# Minibinder substitutions against a MerR family regulator

The target is a MerR family transcriptional regulator from Methylophilaceae.

Target sequence: MNIDFTELVWLDKHHEVSLDELAELSGLAEEDLRHLVDSGALIPTNPDEERLHFSGHCVVSIRTLSRLKQDFELEPNAFALTLVFLERIRTLESKLRAVNPGSSE

Starting binder sequence: SPLERRIAELERLIAEDIRFIERLLDRLPAAFDERIALGRPEEALAREIRSLIRRAYAGLQRVAKHMAEKVKVERAK

Co-folded model of the target and the binder:
Amino acid sequence: MNIDFTELVWLDKHHEVSLDELAELSGLAEEDLRHLVDSGALIPTNPDEERLHFSGHCVVSIRTLSRLKQDFELEPNAFALTLVFLERIRTLESKLRAVNPGSSE
Amino acid sequence: SPLERRIAELERLIAEDIRFIERLLDRLPAAFDERIALGRPEEALAREIRSLIRRAYAGLQRVAKHMAEKVKVERAK
């Protein structure tokens, strides 16, 4: 696992990102992000509005998905499943940090 | 055909690794919730949980690799 925890803490602190910002920060194209939204795998904080926004928590998982896409030439039909597992992994890592703050290895 | 046999093998490997990841990720929350309620998870337990998380991520990388290889084989068919 190669996650930048300093960036994680910053992104967790009450920041929302637009679709454009999520694409820029994660490296995943807007078209792929829209596919994830349409499939229900990526959930905007404001689903009823024209300009979609997302929790900053998403940036880490989408960056990891983008790297897996590049490393293995992953096709869009696998993105939703991959994101689901990445979010579950992130949630477990966050729980571990909450109970062991000095063990961020 | 040889290509069809390779596709079937990749599908089996993908399914096996998905089940492996699911089992790892389903087992962890209950152990976490018990330790959080006690307020002091042991250092050895924390290391084991990190190891299981790493194993789940490694499994996901294998799934990604095999899915990509399957597409390449399907296109060659």

Every structure and every change in binding described here is computed, and none has been measured.

## Round 1: Q61R

Gln61, on the binder's second helix, rests against the target's Phe72. With arginine in its place, the design is superior by the score and becomes the baseline. Arg61 keeps Phe72, reaches target Leu68 and forms a salt bridge with target Asp71, while binder Ala56 picks up target Ile89. Arginine probably suits this spot because its long stem can lie on nonpolar residues while its charged tip meets an acid.

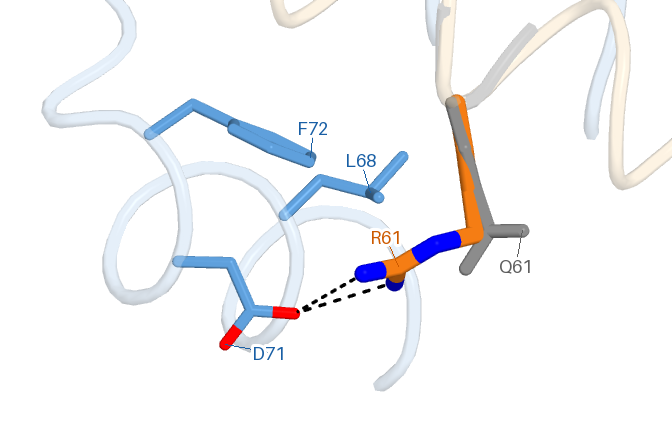
Q61R is shown with the old side chain in gray, the new one in orange and target Leu68, Asp71 and Phe72 in blue. Throughout, dashed lines are the polar contacts of just the one model drawn; the discussion ignores those that don't recur across predictions.

## Round 2: R50E

This substitution reverses the charge of binder Arg50, a second-helix residue touching target Leu96. The score is essentially unchanged, and the baseline keeps arginine. Glu50 still touches Leu96, though it lies near the like charge of target Glu105. The contact seems to depend little on the charge at the tip.

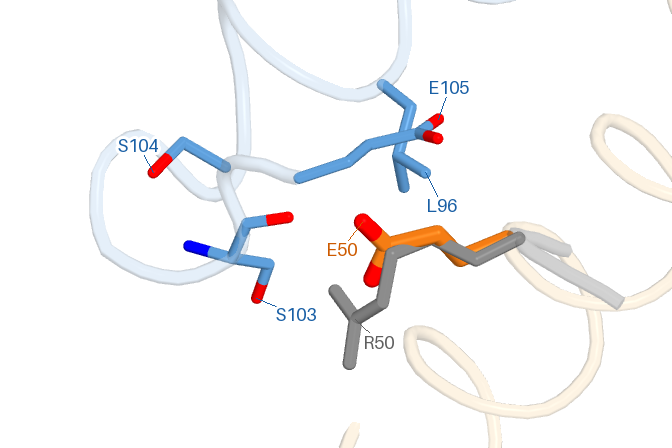
R50E is shown with target Leu96 and Glu105.

## Round 3: A64K

Lysine replaces binder Ala64, whose methyl group sits against target Phe72 and Leu74. By the score the variant is far inferior, and it is dropped. No reliable bound arrangement is predicted, so the new contacts are unknown. A long, charged side chain probably cannot fit where the second helix comes so close to a nonpolar surface.

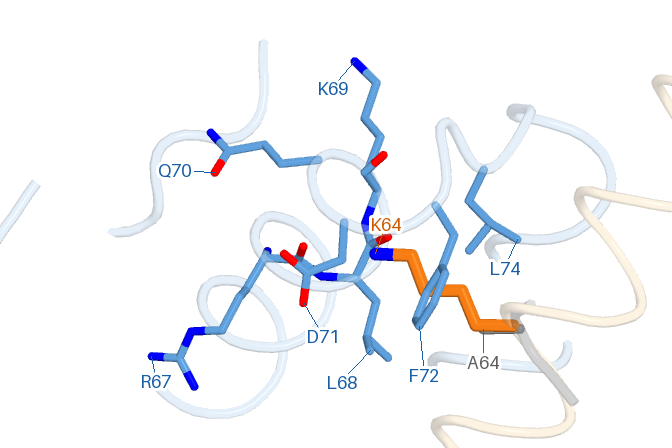
A64K is overlaid on the baseline pose, near target Leu68, Phe72 and Leu74.

## Round 4: L60I

Binder Leu60, midway along the second helix, contacts target Thr82, Phe85 and Leu86. Its isomer isoleucine is inferior by the score and is not kept. Ile60 holds only Phe85, and binder Arg61 loses target Leu68, although binder Ile18 gains target Leu81. The two side chains are equal in size, so shape is the likely cause.

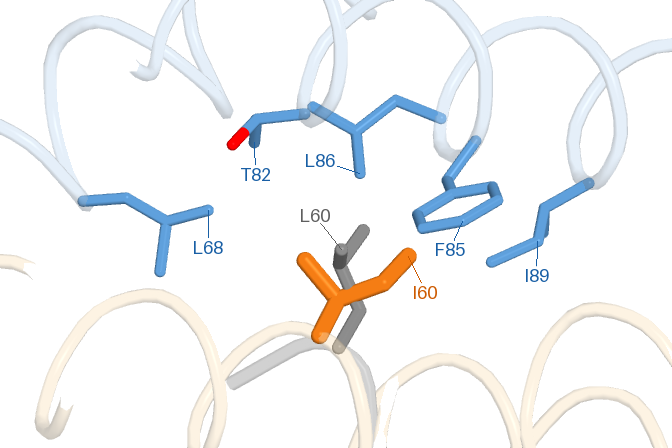
L60I appears beside target Thr82, Phe85 and Leu86.

## Round 5: E22N

On the binder's first helix, Glu22 lies against target Phe85 and is changed to asparagine. The variant is about level with the baseline, which stays as it is. Asn22 gives up the ring contact and makes a hydrogen bond to target Arg88, perhaps trading one modest interaction for another.

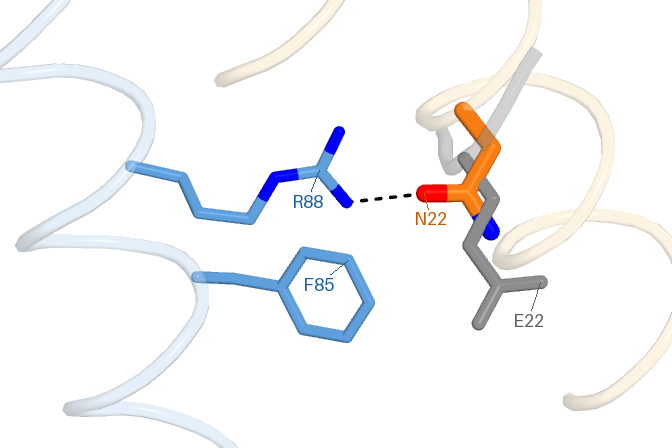
E22N is shown with target Phe85 and Arg88.

## Round 6: I21R

The neighboring binder residue, Ile21, also meets target Phe85. Arginine here is far inferior by the score, so isoleucine stays. The variant cannot be placed on the target with confidence. The substitution probably pushes a charge into the nonpolar packing around Phe85, and it may also disturb the binder's own fold.

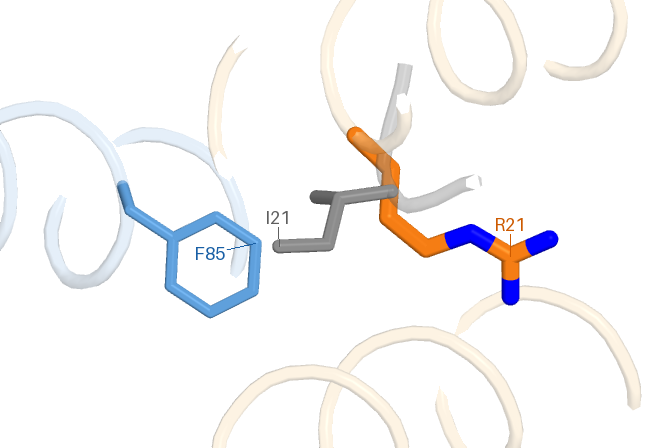
I21R appears next to target Phe85.

## Round 7: V71R

Near the end of the second helix, binder Val71 touches Glu75 in a target loop. Substituting arginine gives a design that is far inferior by the score and is set aside. Its binding geometry is uncertain, leaving no contacts to explain the result. A nearby acid is evidently not enough to make arginine favorable.

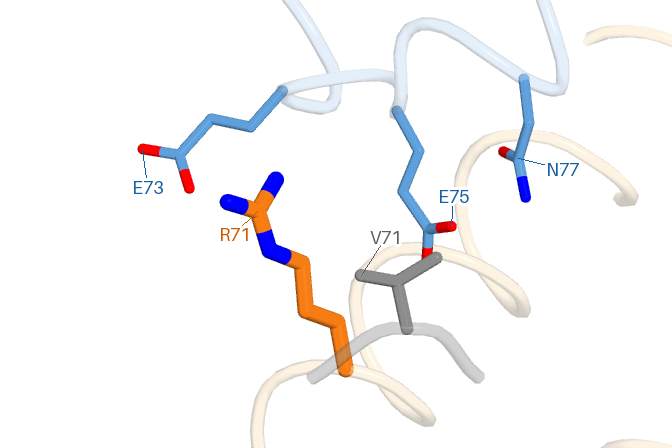
V71R is shown with target Glu73, Glu75 and Asn77.

## Round 8: A68I

Isoleucine adds nonpolar bulk at binder Ala68, which faces target Phe72 and Leu74 one helical turn beyond Ala64. The result is far inferior by the score, and alanine remains. No dependable model of the complex emerges. Isoleucine is chemically compatible with these neighbors, so lack of room is the likelier problem.

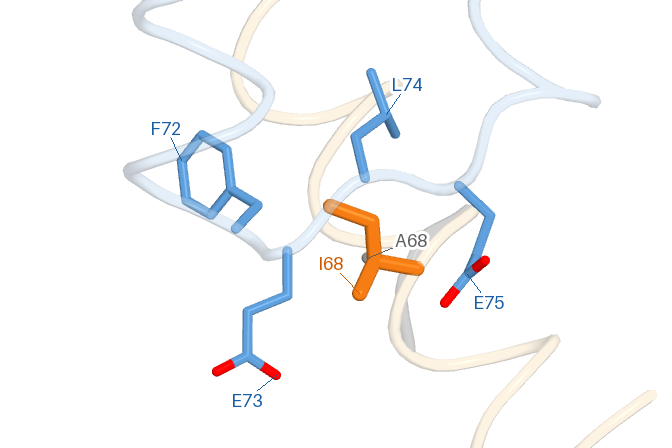
A68I is overlaid on the baseline pose, beside target Phe72 and Leu74.

## Round 9: L60Y

Binder Leu60, in contact with target Thr82, Phe85 and Leu86, is now exchanged for tyrosine. The score marks this variant as far inferior, and it goes no further. The prediction does not settle on a bound position. A large, rigid ring with a polar hydroxyl may be more than the space against the target helix can hold.

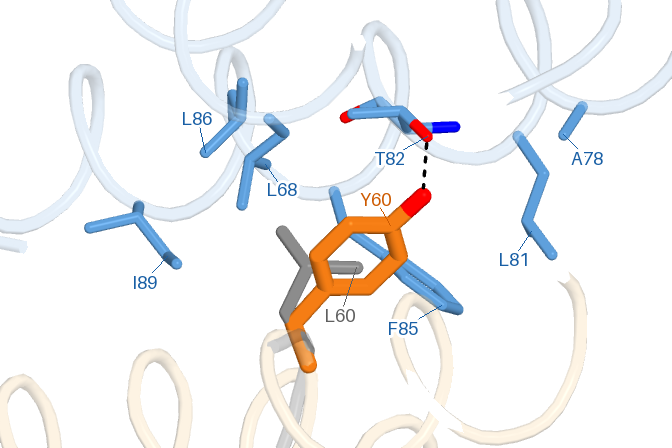
L60Y appears among target Leu81, Thr82, Phe85 and Leu86.

## Round 10: K65L

Lys65, on the binder's second helix, lies along target Phe72. Leucine at this position is inferior by the score, leaving the baseline unchanged. Leu65 still touches Phe72, but binder Arg61 loses both its contact with target Leu68 and its salt bridge to target Asp71. The cost therefore appears to be indirect, arising one turn away.

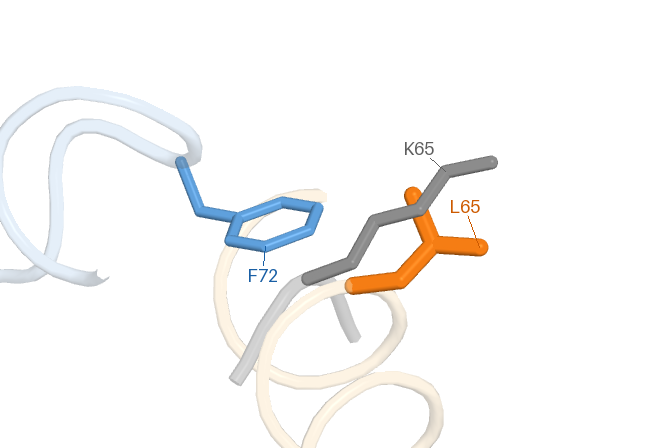
K65L is shown with target Phe72.

## Round 11: L60V

Valine shortens binder Leu60 by one carbon where it meets target Thr82, Phe85 and Leu86. This design is superior by the score, making Q61R/L60V the baseline. Val60 lets go of Thr82 but retains both Phe85 and Leu86, whereas isoleucine holds only Phe85. A compact side chain may let the helices sit together more comfortably. Valine and isoleucine both branch next to the backbone, so branching alone cannot explain the results.

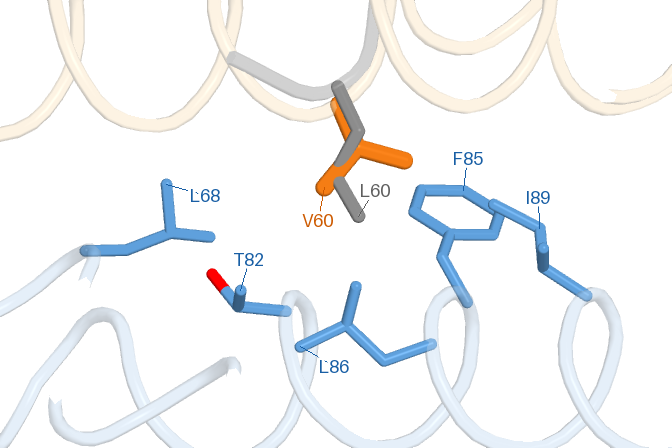
L60V appears beside target Thr82, Phe85 and Leu86.

## Round 12: A64W

Tryptophan takes the place of binder Ala64, opposite target Phe72 and Leu74. Far inferior by the score, the variant is discarded. It has no trustworthy placement on the target. Since a charged chain and an aromatic ring fare similarly here, their size is the probable common cause.

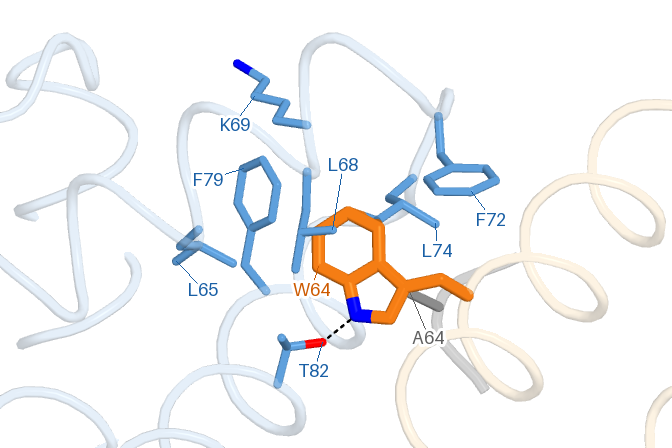
A64W is shown among target Leu68, Phe72, Leu74 and Phe79.

## Round 13: A44E

Binder Ala44, early in the second helix, has no consistent contact with the target. A glutamate there is inferior by the score and is not carried forward. Glu44 finds no steady partner either. Elsewhere, binder Asp33 gains a salt bridge to target Lys95, and binder Tyr57 leaves target Thr64 and hydrogen-bonds to target Glu93. These shifts do not explain the decline.

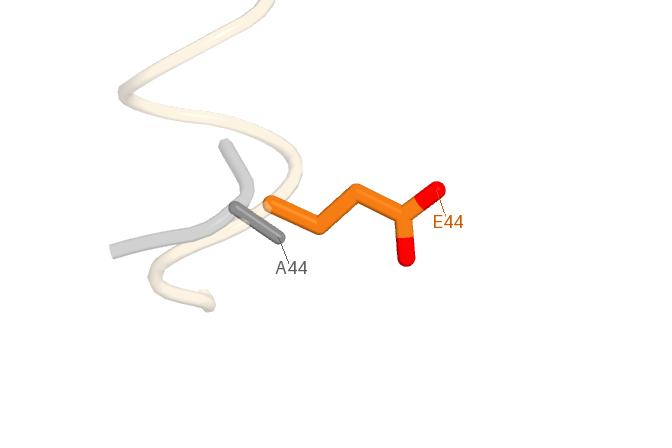
A44E is shown with no target residue close enough to draw.

## Round 14: F32Y

This substitution adds a hydroxyl to Phe32, on the binder's first helix, which covers target Lys95, Leu96 and Val99. By the score tyrosine is inferior, and the baseline stands. Tyr32 keeps Leu96 and Val99 but loses Lys95, while binder Tyr57 again exchanges target Thr64 for a hydrogen bond to Glu93. The hydroxyl may shift the ring away from the lysine's nonpolar stem.

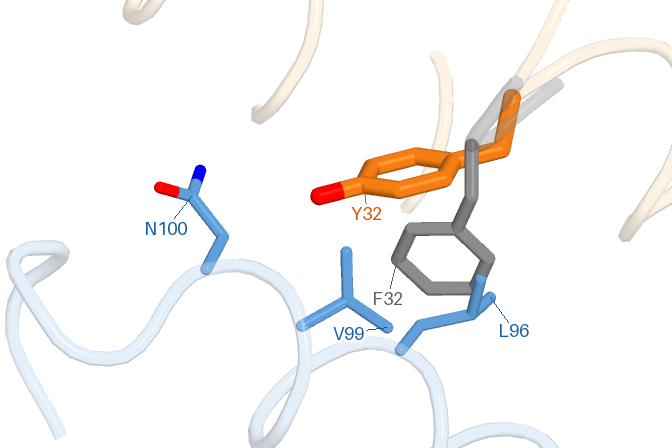
F32Y is shown near target Leu96, Val99 and Asn100, with the old binder overlaid on the new pose.

## Round 15: A68R

Binder Ala68, against target Phe72 and Leu74, is changed to arginine. The design is far inferior by the score and is not retained. Where it would sit on the target is unclear. Together with A68I, this suggests a gap too narrow for a larger residue, whether nonpolar or charged.

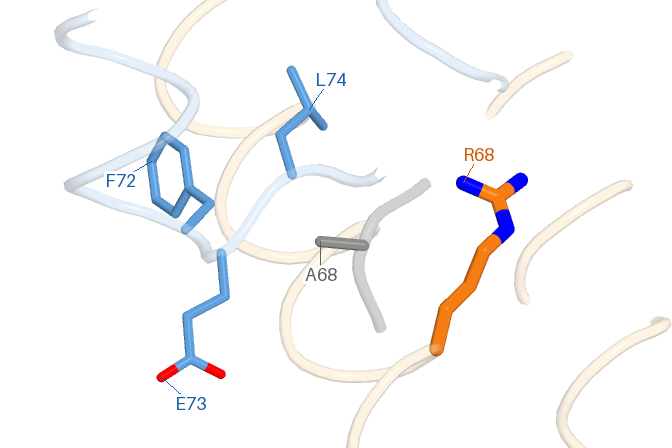
A68R is overlaid on the baseline pose, near target Phe72, Glu73 and Leu74.

## Round 16: F32I

Isoleucine replaces the ring of binder Phe32, which contacts target Lys95, Leu96 and Val99. The variant is superior by the score, and the baseline becomes F32I/L60V/Q61R. Ile32 sits against target Leu92 and Lys95. Binder Leu25 gains target Phe85 and binder Asp33 pairs with Lys95, while binder Arg50 and Ile53 lose target Leu96 and Leu92, respectively. The smaller side chain plausibly lets the first helix settle more closely along the target.

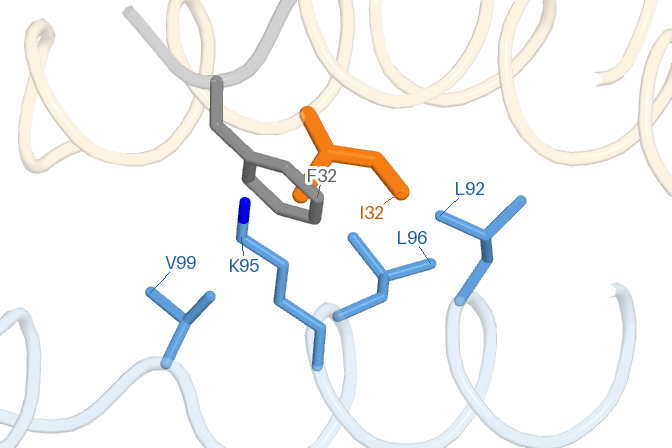
F32I appears with target Leu92, Lys95, Leu96 and Val99.

## Round 17: V63L

Val63, on the binder's second helix, only grazes target Leu81. Lengthening it to leucine is superior by the score, so V63L joins the baseline. Leu63 lies against both Leu81 and Phe85 of the target, apparently filling space that valine cannot reach. That seems to outweigh losing the salt bridge from binder Asp26 to target Arg88 and the contact between binder Ala64 and target Phe72.

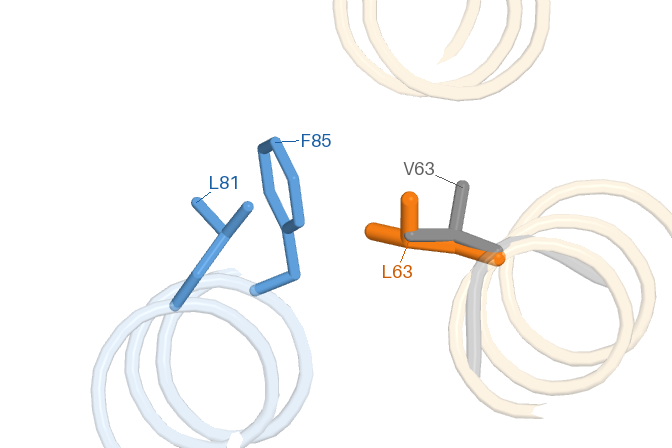
V63L is shown with target Leu81 and Phe85.

## Round 18: I36E

Late in the first helix, binder Ile36 touches target Val99. Glutamate leaves the score about the same, and isoleucine is kept. Glu36 maintains the contact, probably because at this edge of the interface its stem can touch valine while its charge stays in water.

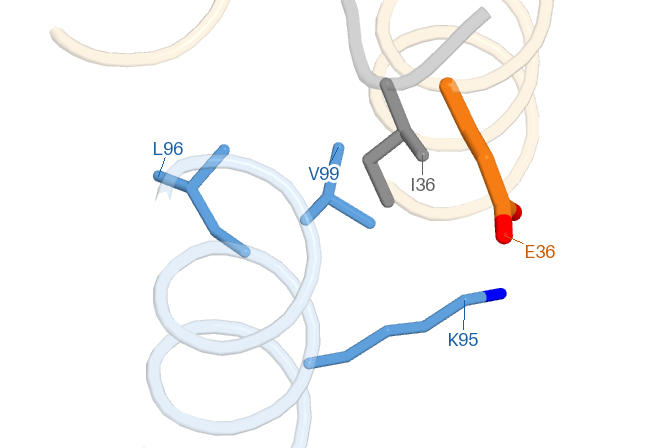
I36E appears beside target Lys95, Leu96 and Val99.

## Round 19: D33N

Asparagine removes the charge of binder Asp33, which forms a salt bridge with target Lys95. The two designs are comparable by the score, so the baseline holds. Asn33 has no lasting target contact. The bridge is likely worth little, as is common for ion pairs exposed to water.

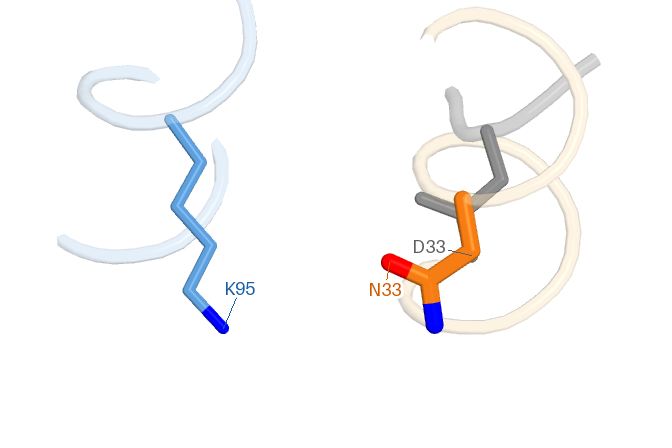
D33N is shown with target Lys95.

## The F32I/L60V/Q61R/V63L design

The best design in the series carries F32I/L60V/Q61R/V63L. It is far superior to the start by the score, and its interface is predicted with confidence.

Final binder sequence: SPLERRIAELERLIAEDIRFIERLLDRLPAAIDERIALGRPEEALAREIRSLIRRAYAGVRRLAKHMAEKVKVERAK

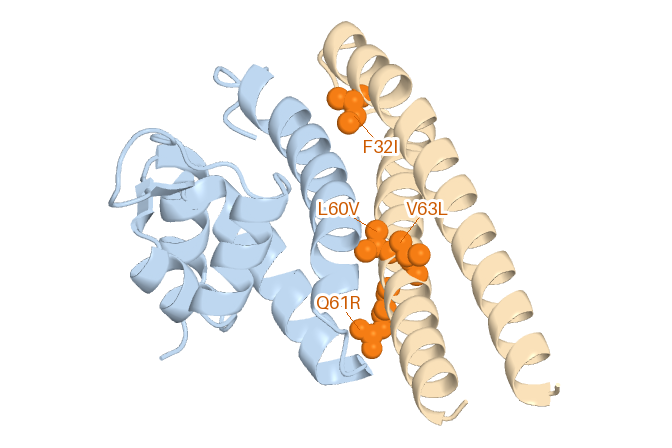
The whole final complex is shown with the target in pale blue, the binder in pale orange and the side chains that differ from the start as orange spheres.

## What the predictions favor

The predictions favor aliphatic side chains of well-matched size along the target helix from Leu81 to Val99. Target Phe85 is central, surrounded by binder Ile18, Ile21, Leu25, Val60 and Leu63. Among the residues tried, the binder does best with valine at 60, the longer leucine at 63 and isoleucine rather than a ring at 32, near target Leu92.

Around target Phe72 and Leu74, predicted binding is best with alanine at binder positions 64 and 68, arginine at 61 to reach target Asp71, and lysine kept at 65. Charge appears to matter much less at binder positions 22, 33, 36 and 50, where the tested substitutions are neutral.

The binder substitutions most strongly disfavored are added bulk at 64 or 68, tyrosine at 60, and arginine at 21 or 71. Isoleucine at 60, tyrosine at 32 and leucine at 65 also carry a predicted cost, as does glutamate at 44, even though it makes no steady contact with the target.